Student: The target is a head-tail connector protein from Mitsuokella, possibly just one domain of it, and the binder is an 83-residue minibinder.

Target: MVATEADLQLIAMLLRIDTDADTLKIIRAYVSAAESWLHNAGVEPDYGDGLYTNVVAAYVGQQYDDPEGGAAKAGDVTLTAMTEQLRLAQAAKQQTGGDAP

Starting design: SSLKERFDRAKNSEEMLAVIQEVAKIFPEFEEKAKEYAENAKDAKALEKRMDAGTASQEEITLFARKMVWINRLKKKVKKAVQ

Predicted starting complex, target first:
Amino acid sequence: MVATEADLQLIAMLLRIDTDADTLKIIRAYVSAAESWLHNAGVEPDYGDGLYTNVVAAYVGQQYDDPEGGAAKAGDVTLTAMTEQLRLAQAAKQQTGGDAP
Amino acid sequence: SSLKERFDRAKNSEEMLAVIQEVAKIFPEFEEKAKEYAENAKDAKALEKRMDAGTASQEEITLFARKMVWINRLKKKVKKAVQ
């Protein structure tokens, strides 16, 4: 897992989830799953990019809200769209060598 | 000490199970949940050990998270009951 403790705290805050020790274990586990899912979709971890963090938070939120019901399928269309935007943004940065205007 | 104080002080699953069992004497809806808690806490602990050792599959990590969500939701209900 690439996420730091600060990244986990930010994700919990975005989701309005309490950050006691047990809840952080849950978030850590679902963040690990999100990173794996995104990697398999061609997206590299980058918590300096707010879009990446938001996609991870969206994945975690869907899993947290529906732990029993095949959460990998719920919201797939939205996550797929966000993931594609993120993949294209990462590809564009690699093409330009990271030049800022 | 009160059940609220014992809930707040519980530092492991055995102490938390004892609290839930006492709550079940007052609120029978928790009798079955106490049994489920014992099983899920045991399972979560075993999964966590594999995660810490780096030997857990992604499916096992997800299962751990699902069990911990269930445990946390039960603990919130117990916390309300002892307030």

How does the design sit?

Tutor: Every structure and binding effect here is computed rather than measured. The binder lays its fourth helix against the target. Binder I61, F64, A65, M68 and V69 cover a patch that includes target I26, A29, Y30 and Y64, while binder Q58 rests on target S36. Binder R66 and R73 hydrogen-bond to the backbone of target P67 and Y64, respectively. Salt bridges join binder K75 to target D22, and binder E48, on the third helix, to target K25.

Student: What does Q58E+R66E do in the first round?

Tutor: Predicted affinity falls. Binder E58 only grazes target A33, S36 and W37, and E66 loses the arginine's hydrogen bond and most of its contact with target P67. Glutamate cannot donate to a backbone carbonyl, which may matter, but either change could be responsible.

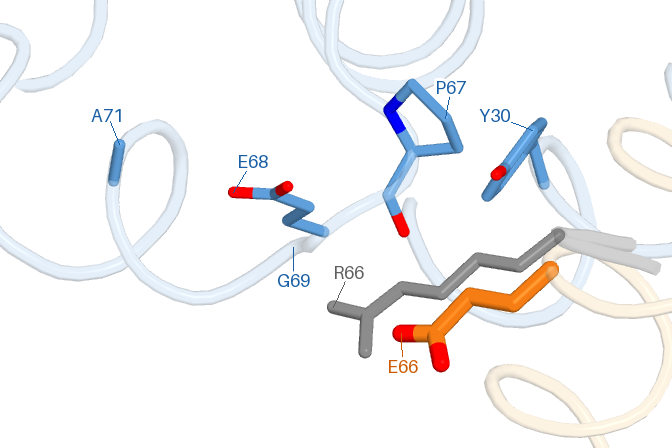
Binder R66E is shown near target Y30, P67 and E68, with the old side chain gray, the new one orange and target residues blue. In every panel, a dashed line is a polar contact in that particular model; the text counts only contacts that most of the models share.

Student: What about A65M?

Tutor: The modelled interaction gets much weaker, and the binder's placement becomes uncertain. Binder A65 sits against target Y30, so I infer that there is room for a methyl group but little more.

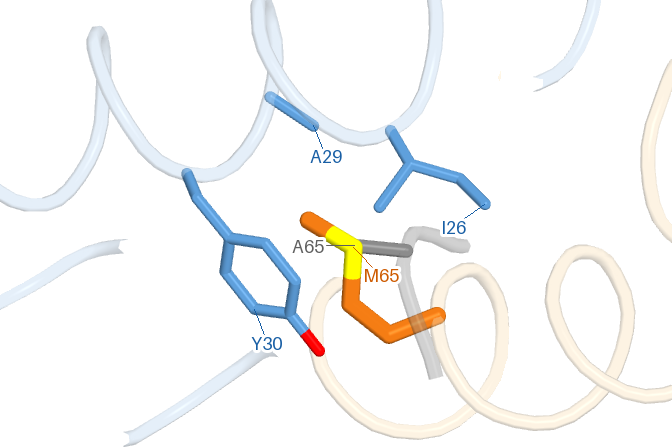
Binder A65M is shown with target I26, A29 and Y30.

Student: And I61R?

Tutor: It is expected to hurt. Binder I61 rests on target A29, whereas arginine only brushes A29 and S32. It seems to give up a nonpolar contact without gaining a polar partner.

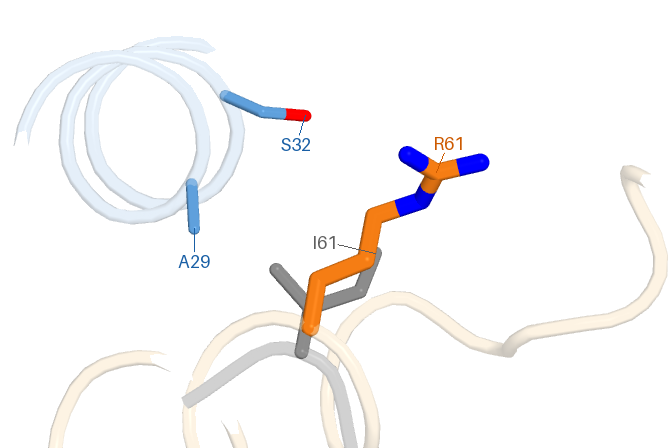
Binder I61R appears beside target A29 and S32.

Student: How does R73G fare?

Tutor: Predicted affinity drops. Binder R73 hydrogen-bonds to the backbone of target Y64, and glycine makes no lasting contact. The missing bond is a likely cause, though glycine may also loosen the helix.

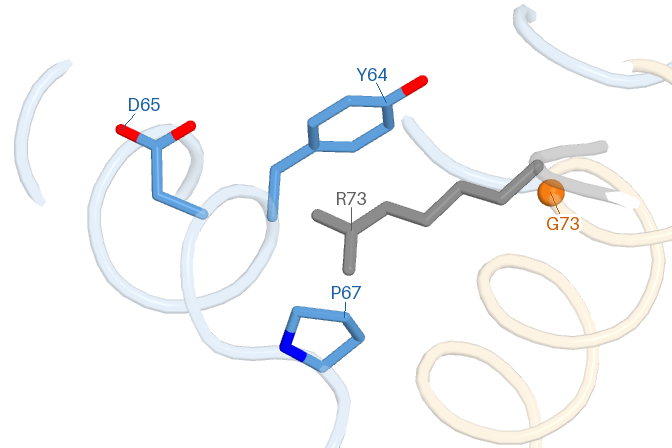
Binder R73G is shown with target Y64, D65 and P67.

Student: What happens with E48F+K76G?

Tutor: The pair is expected to hurt badly, and no reliable binding arrangement emerges. Phenylalanine cannot keep the salt bridge from binder E48 to target K25. Binder K76 has no regular target contact, but glycine there could destabilize the helix, so the blame cannot be assigned.

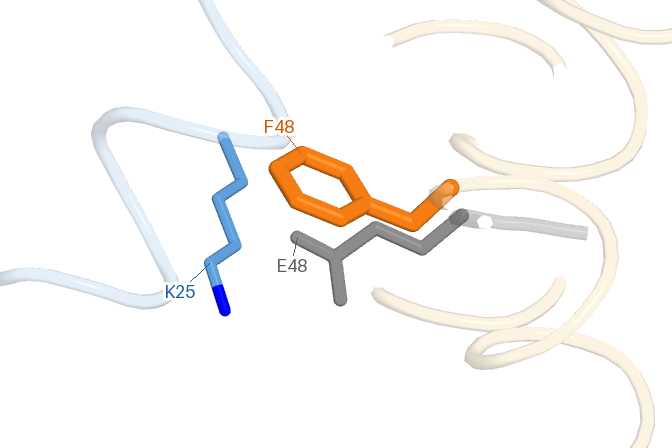
Binder E48F appears with target K25.

Student: And Q58M+R66K?

Tutor: Predicted affinity rises, and this becomes the running best. Where binder Q58 touches just target S36, methionine lies across S32, A33 and S36. Binder K66 stays against target P67, without the arginine's hydrogen bond. A flexible, nonpolar chain covering these small residues plausibly supplies the gain, but neither change is seen alone.

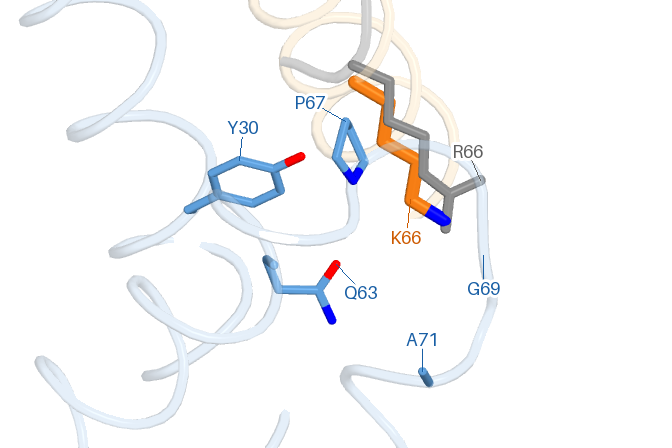
Binder R66K is shown near target Y30, Q63, P67 and G69.

Student: With those carried forward, what does I61K do?

Tutor: Predicted affinity is essentially unchanged, so I61 stays. The lysine trades contact with target A29 for contact with S32 and A33, and hydrogen-bonds to S32 and S36. Binder K66 also gains a bond to the backbone of target G69, while binder M68 loses touch with target D22. Gains and losses may cancel. Unlike the earlier arginine, this lysine finds polar partners.

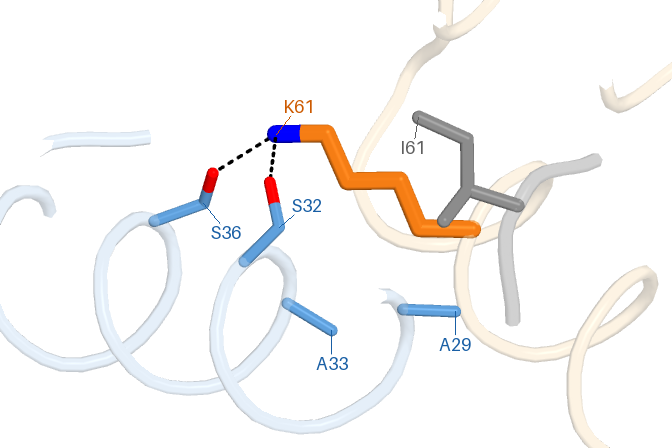
Binder I61K appears with target A29, S32, A33 and S36.

Student: What about M68K?

Tutor: The modelled interaction weakens sharply, leaving the docking in doubt. Binder M68 lies against target D22 and I26. Lysine might seem a match for the aspartate, but putting a charge beside the nonpolar isoleucine probably costs more than it earns.

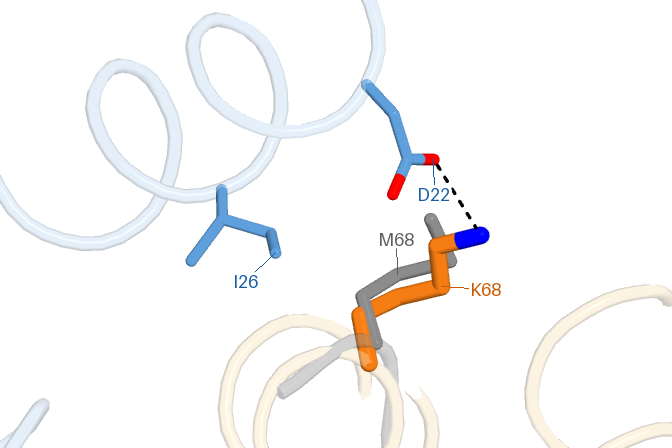
Binder M68K is shown beside target D22 and I26.

Student: How does E48Q compare?

Tutor: Predicted affinity falls steeply. Binder E48 both lies against target K25 and forms a salt bridge with it, while glutamine holds no lasting contact. The two side chains are nearly the same shape, which points to the negative charge as the important feature.

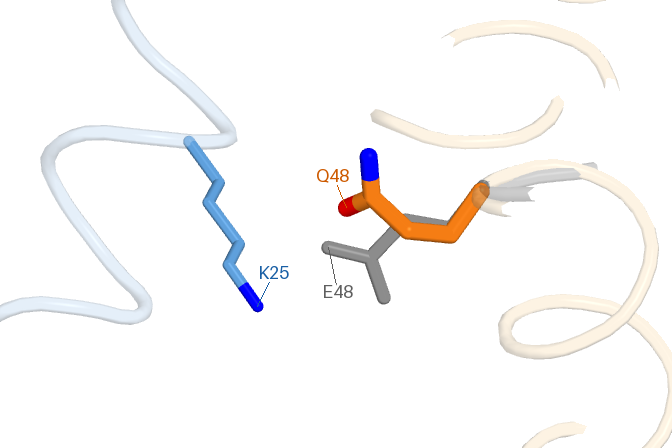
Binder E48Q is shown with target K25.

Student: And V69L?

Tutor: The modelled interaction stays about as strong, and the running best keeps valine. Either residue at binder position 69 touches target I26, Y64 and P67. This nonpolar site apparently accepts an extra carbon without rewarding it.

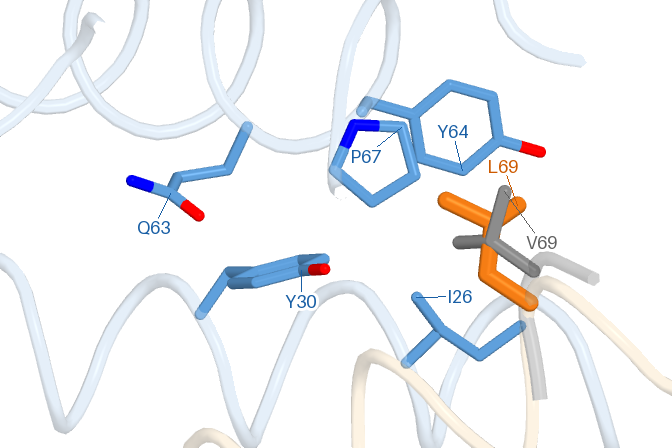
Binder V69L appears among target I26, Y30, Q63, Y64 and P67.

Student: What does R73P do?

Tutor: It is expected to hurt a great deal, and the binder has no dependable placement. In the running best, binder R73 bonds to the backbone of target Y64 and touches P67. Proline, like glycine, cannot replace that bond, and it probably distorts the helix as well.

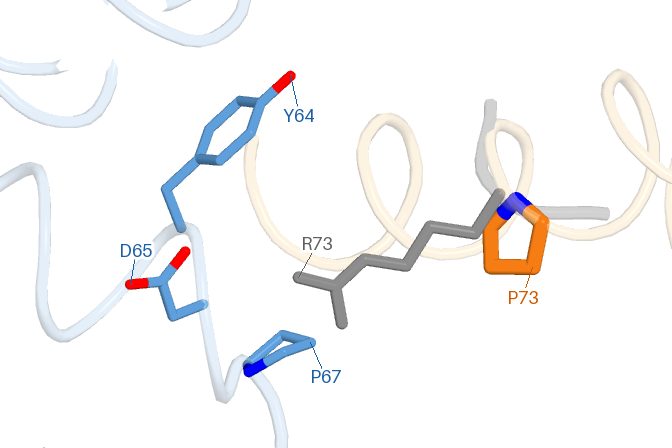
Binder R73P is shown near target Y64, D65 and P67.

Student: What comes of M68F+V69A?

Tutor: The modelled interaction gets far weaker. Binder F68 keeps the methionine's contacts with target D22 and I26 and adds K25. Binder A69 keeps target I26 but loses Y64 and P67. Alanine may leave a gap, or the rigid ring may fit poorly, and this round cannot separate the two.

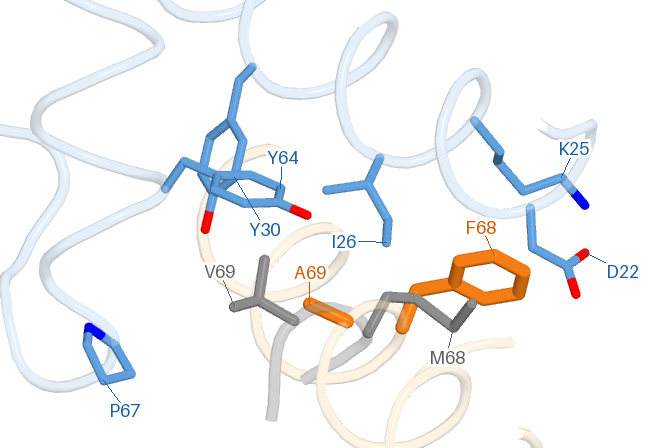
Binder M68F+V69A appears with target D22, K25, I26, Y30, Y64 and P67.

Student: And A65W+M68Y?

Tutor: Predicted affinity drops sharply, with no trustworthy arrangement of the complex. Large rings replace binder A65, which faces target Y30, and binder M68, which faces target D22 and I26. Crowding at position 65 would agree with A65M, though the tyrosine may contribute too.

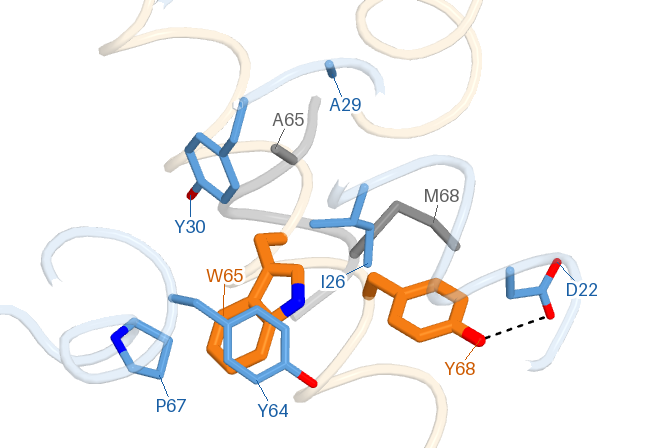
Binder A65W+M68Y is shown with target D22, I26, A29, Y30, Y64 and P67.

Student: How about M58K+V69I?

Tutor: Together they are expected to hurt severely. Binder K58 gives up the methionine's coverage of target S32 and A33 and scarcely reaches S36. Binder I69 keeps the valine's contacts and adds target Y30. The loss at position 58 looks the likelier cause, but isoleucine's shape could also be a problem.

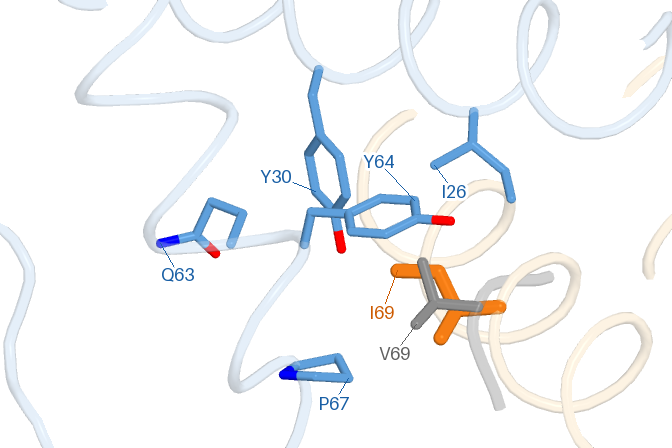
Binder V69I appears among target I26, Y30, Q63, Y64 and P67.

Student: What happens with M58W+K66Y?

Tutor: The modelled interaction becomes much weaker. Binder W58 leaves target S32, keeps A33 and S36, and reaches W37 and A74, while binder Y66 adds target E68 to P67. Binder I61 also gains contact with target A33, and binder T62 bonds to target Y59. However, binder E48 and F64 no longer pack against target K25, nor binder M68 against target D22. The bulky pair may tilt the binder, gaining at one end and losing at the other.

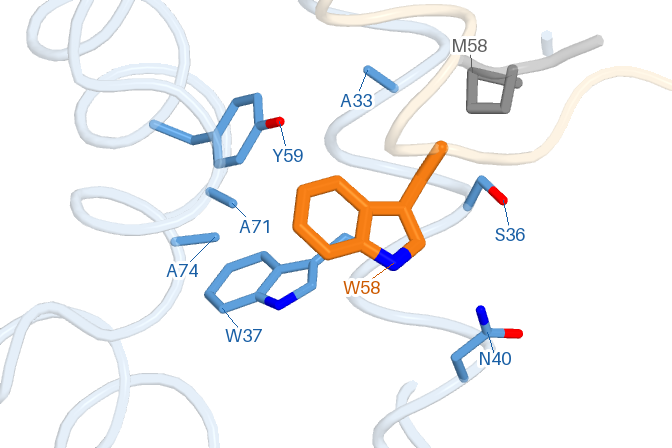
Binder M58W is shown near target A33, S36, W37, Y59 and A74.

Student: And N72Q?

Tutor: It is expected to help, and it joins the running best. Binder N72 only skims target D22, T23 and I26, whereas glutamine hydrogen-bonds to T23 and Y64. One more methylene seems to bring the amide within reach of both.

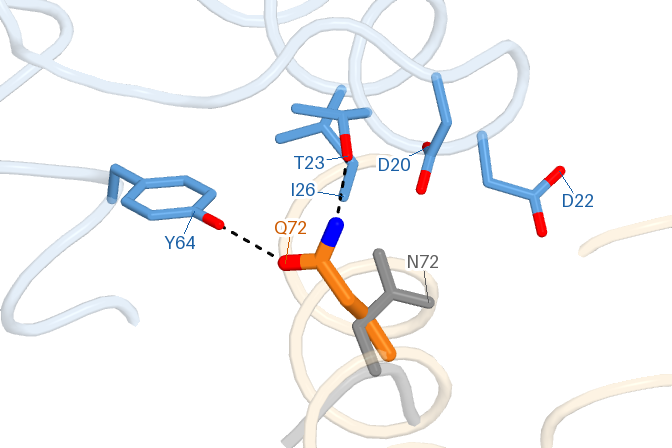
Binder N72Q appears with target D20, D22, T23, I26 and Y64.

Student: Which design is best overall?

Tutor: The one carrying Q58M+R66K+N72Q. Its predicted affinity is far above the start's, and its modelled interface is confident. In this complex, binder K66 also hydrogen-bonds to the backbone of target P67.

Final design: SSLKERFDRAKNSEEMLAVIQEVAKIFPEFEEKAKEYAENAKDAKALEKRMDAGTASMEEITLFAKKMVWIQRLKKKVKKAVQ

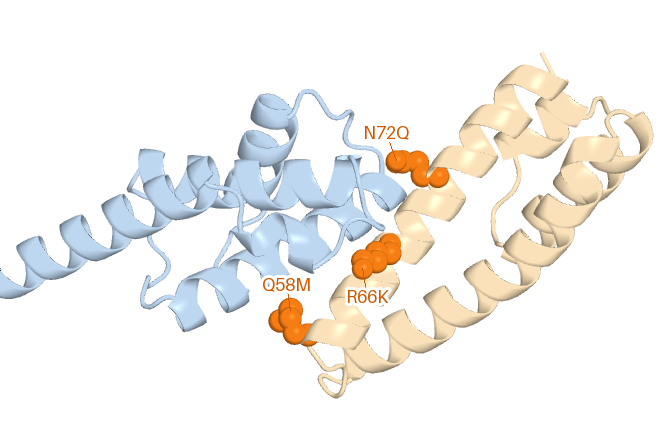
The whole final complex is shown with the target pale blue, the binder pale orange and the side chains that differ from the start as orange spheres.

Student: So what does this target want from a binder?

Tutor: The predictions favor a helix with a close-fitting nonpolar face. That means a small alanine at binder position 65 against target Y30, methionine at 68 against target D22 and I26, and valine or leucine at 69 against target I26 and Y64. Binder position 61 takes isoleucine, or a lysine that reaches the target's serines. Methionine at 58, over target S32, A33 and S36, is favored together with lysine at 66, beside target P67.

Around that face, they favor well-placed polar groups: glutamate at binder position 48 for target K25, glutamine at 72 for target T23 and Y64, and arginine at 73 for the backbone of target Y64.

They argue against neutralizing binder position 48, enlarging 65, or putting arginine at 61, lysine at 68, or glycine or proline at 73. Charges at 58 and aromatic rings at 58, 66 or 68 also look unfavorable, though that evidence comes only from paired changes.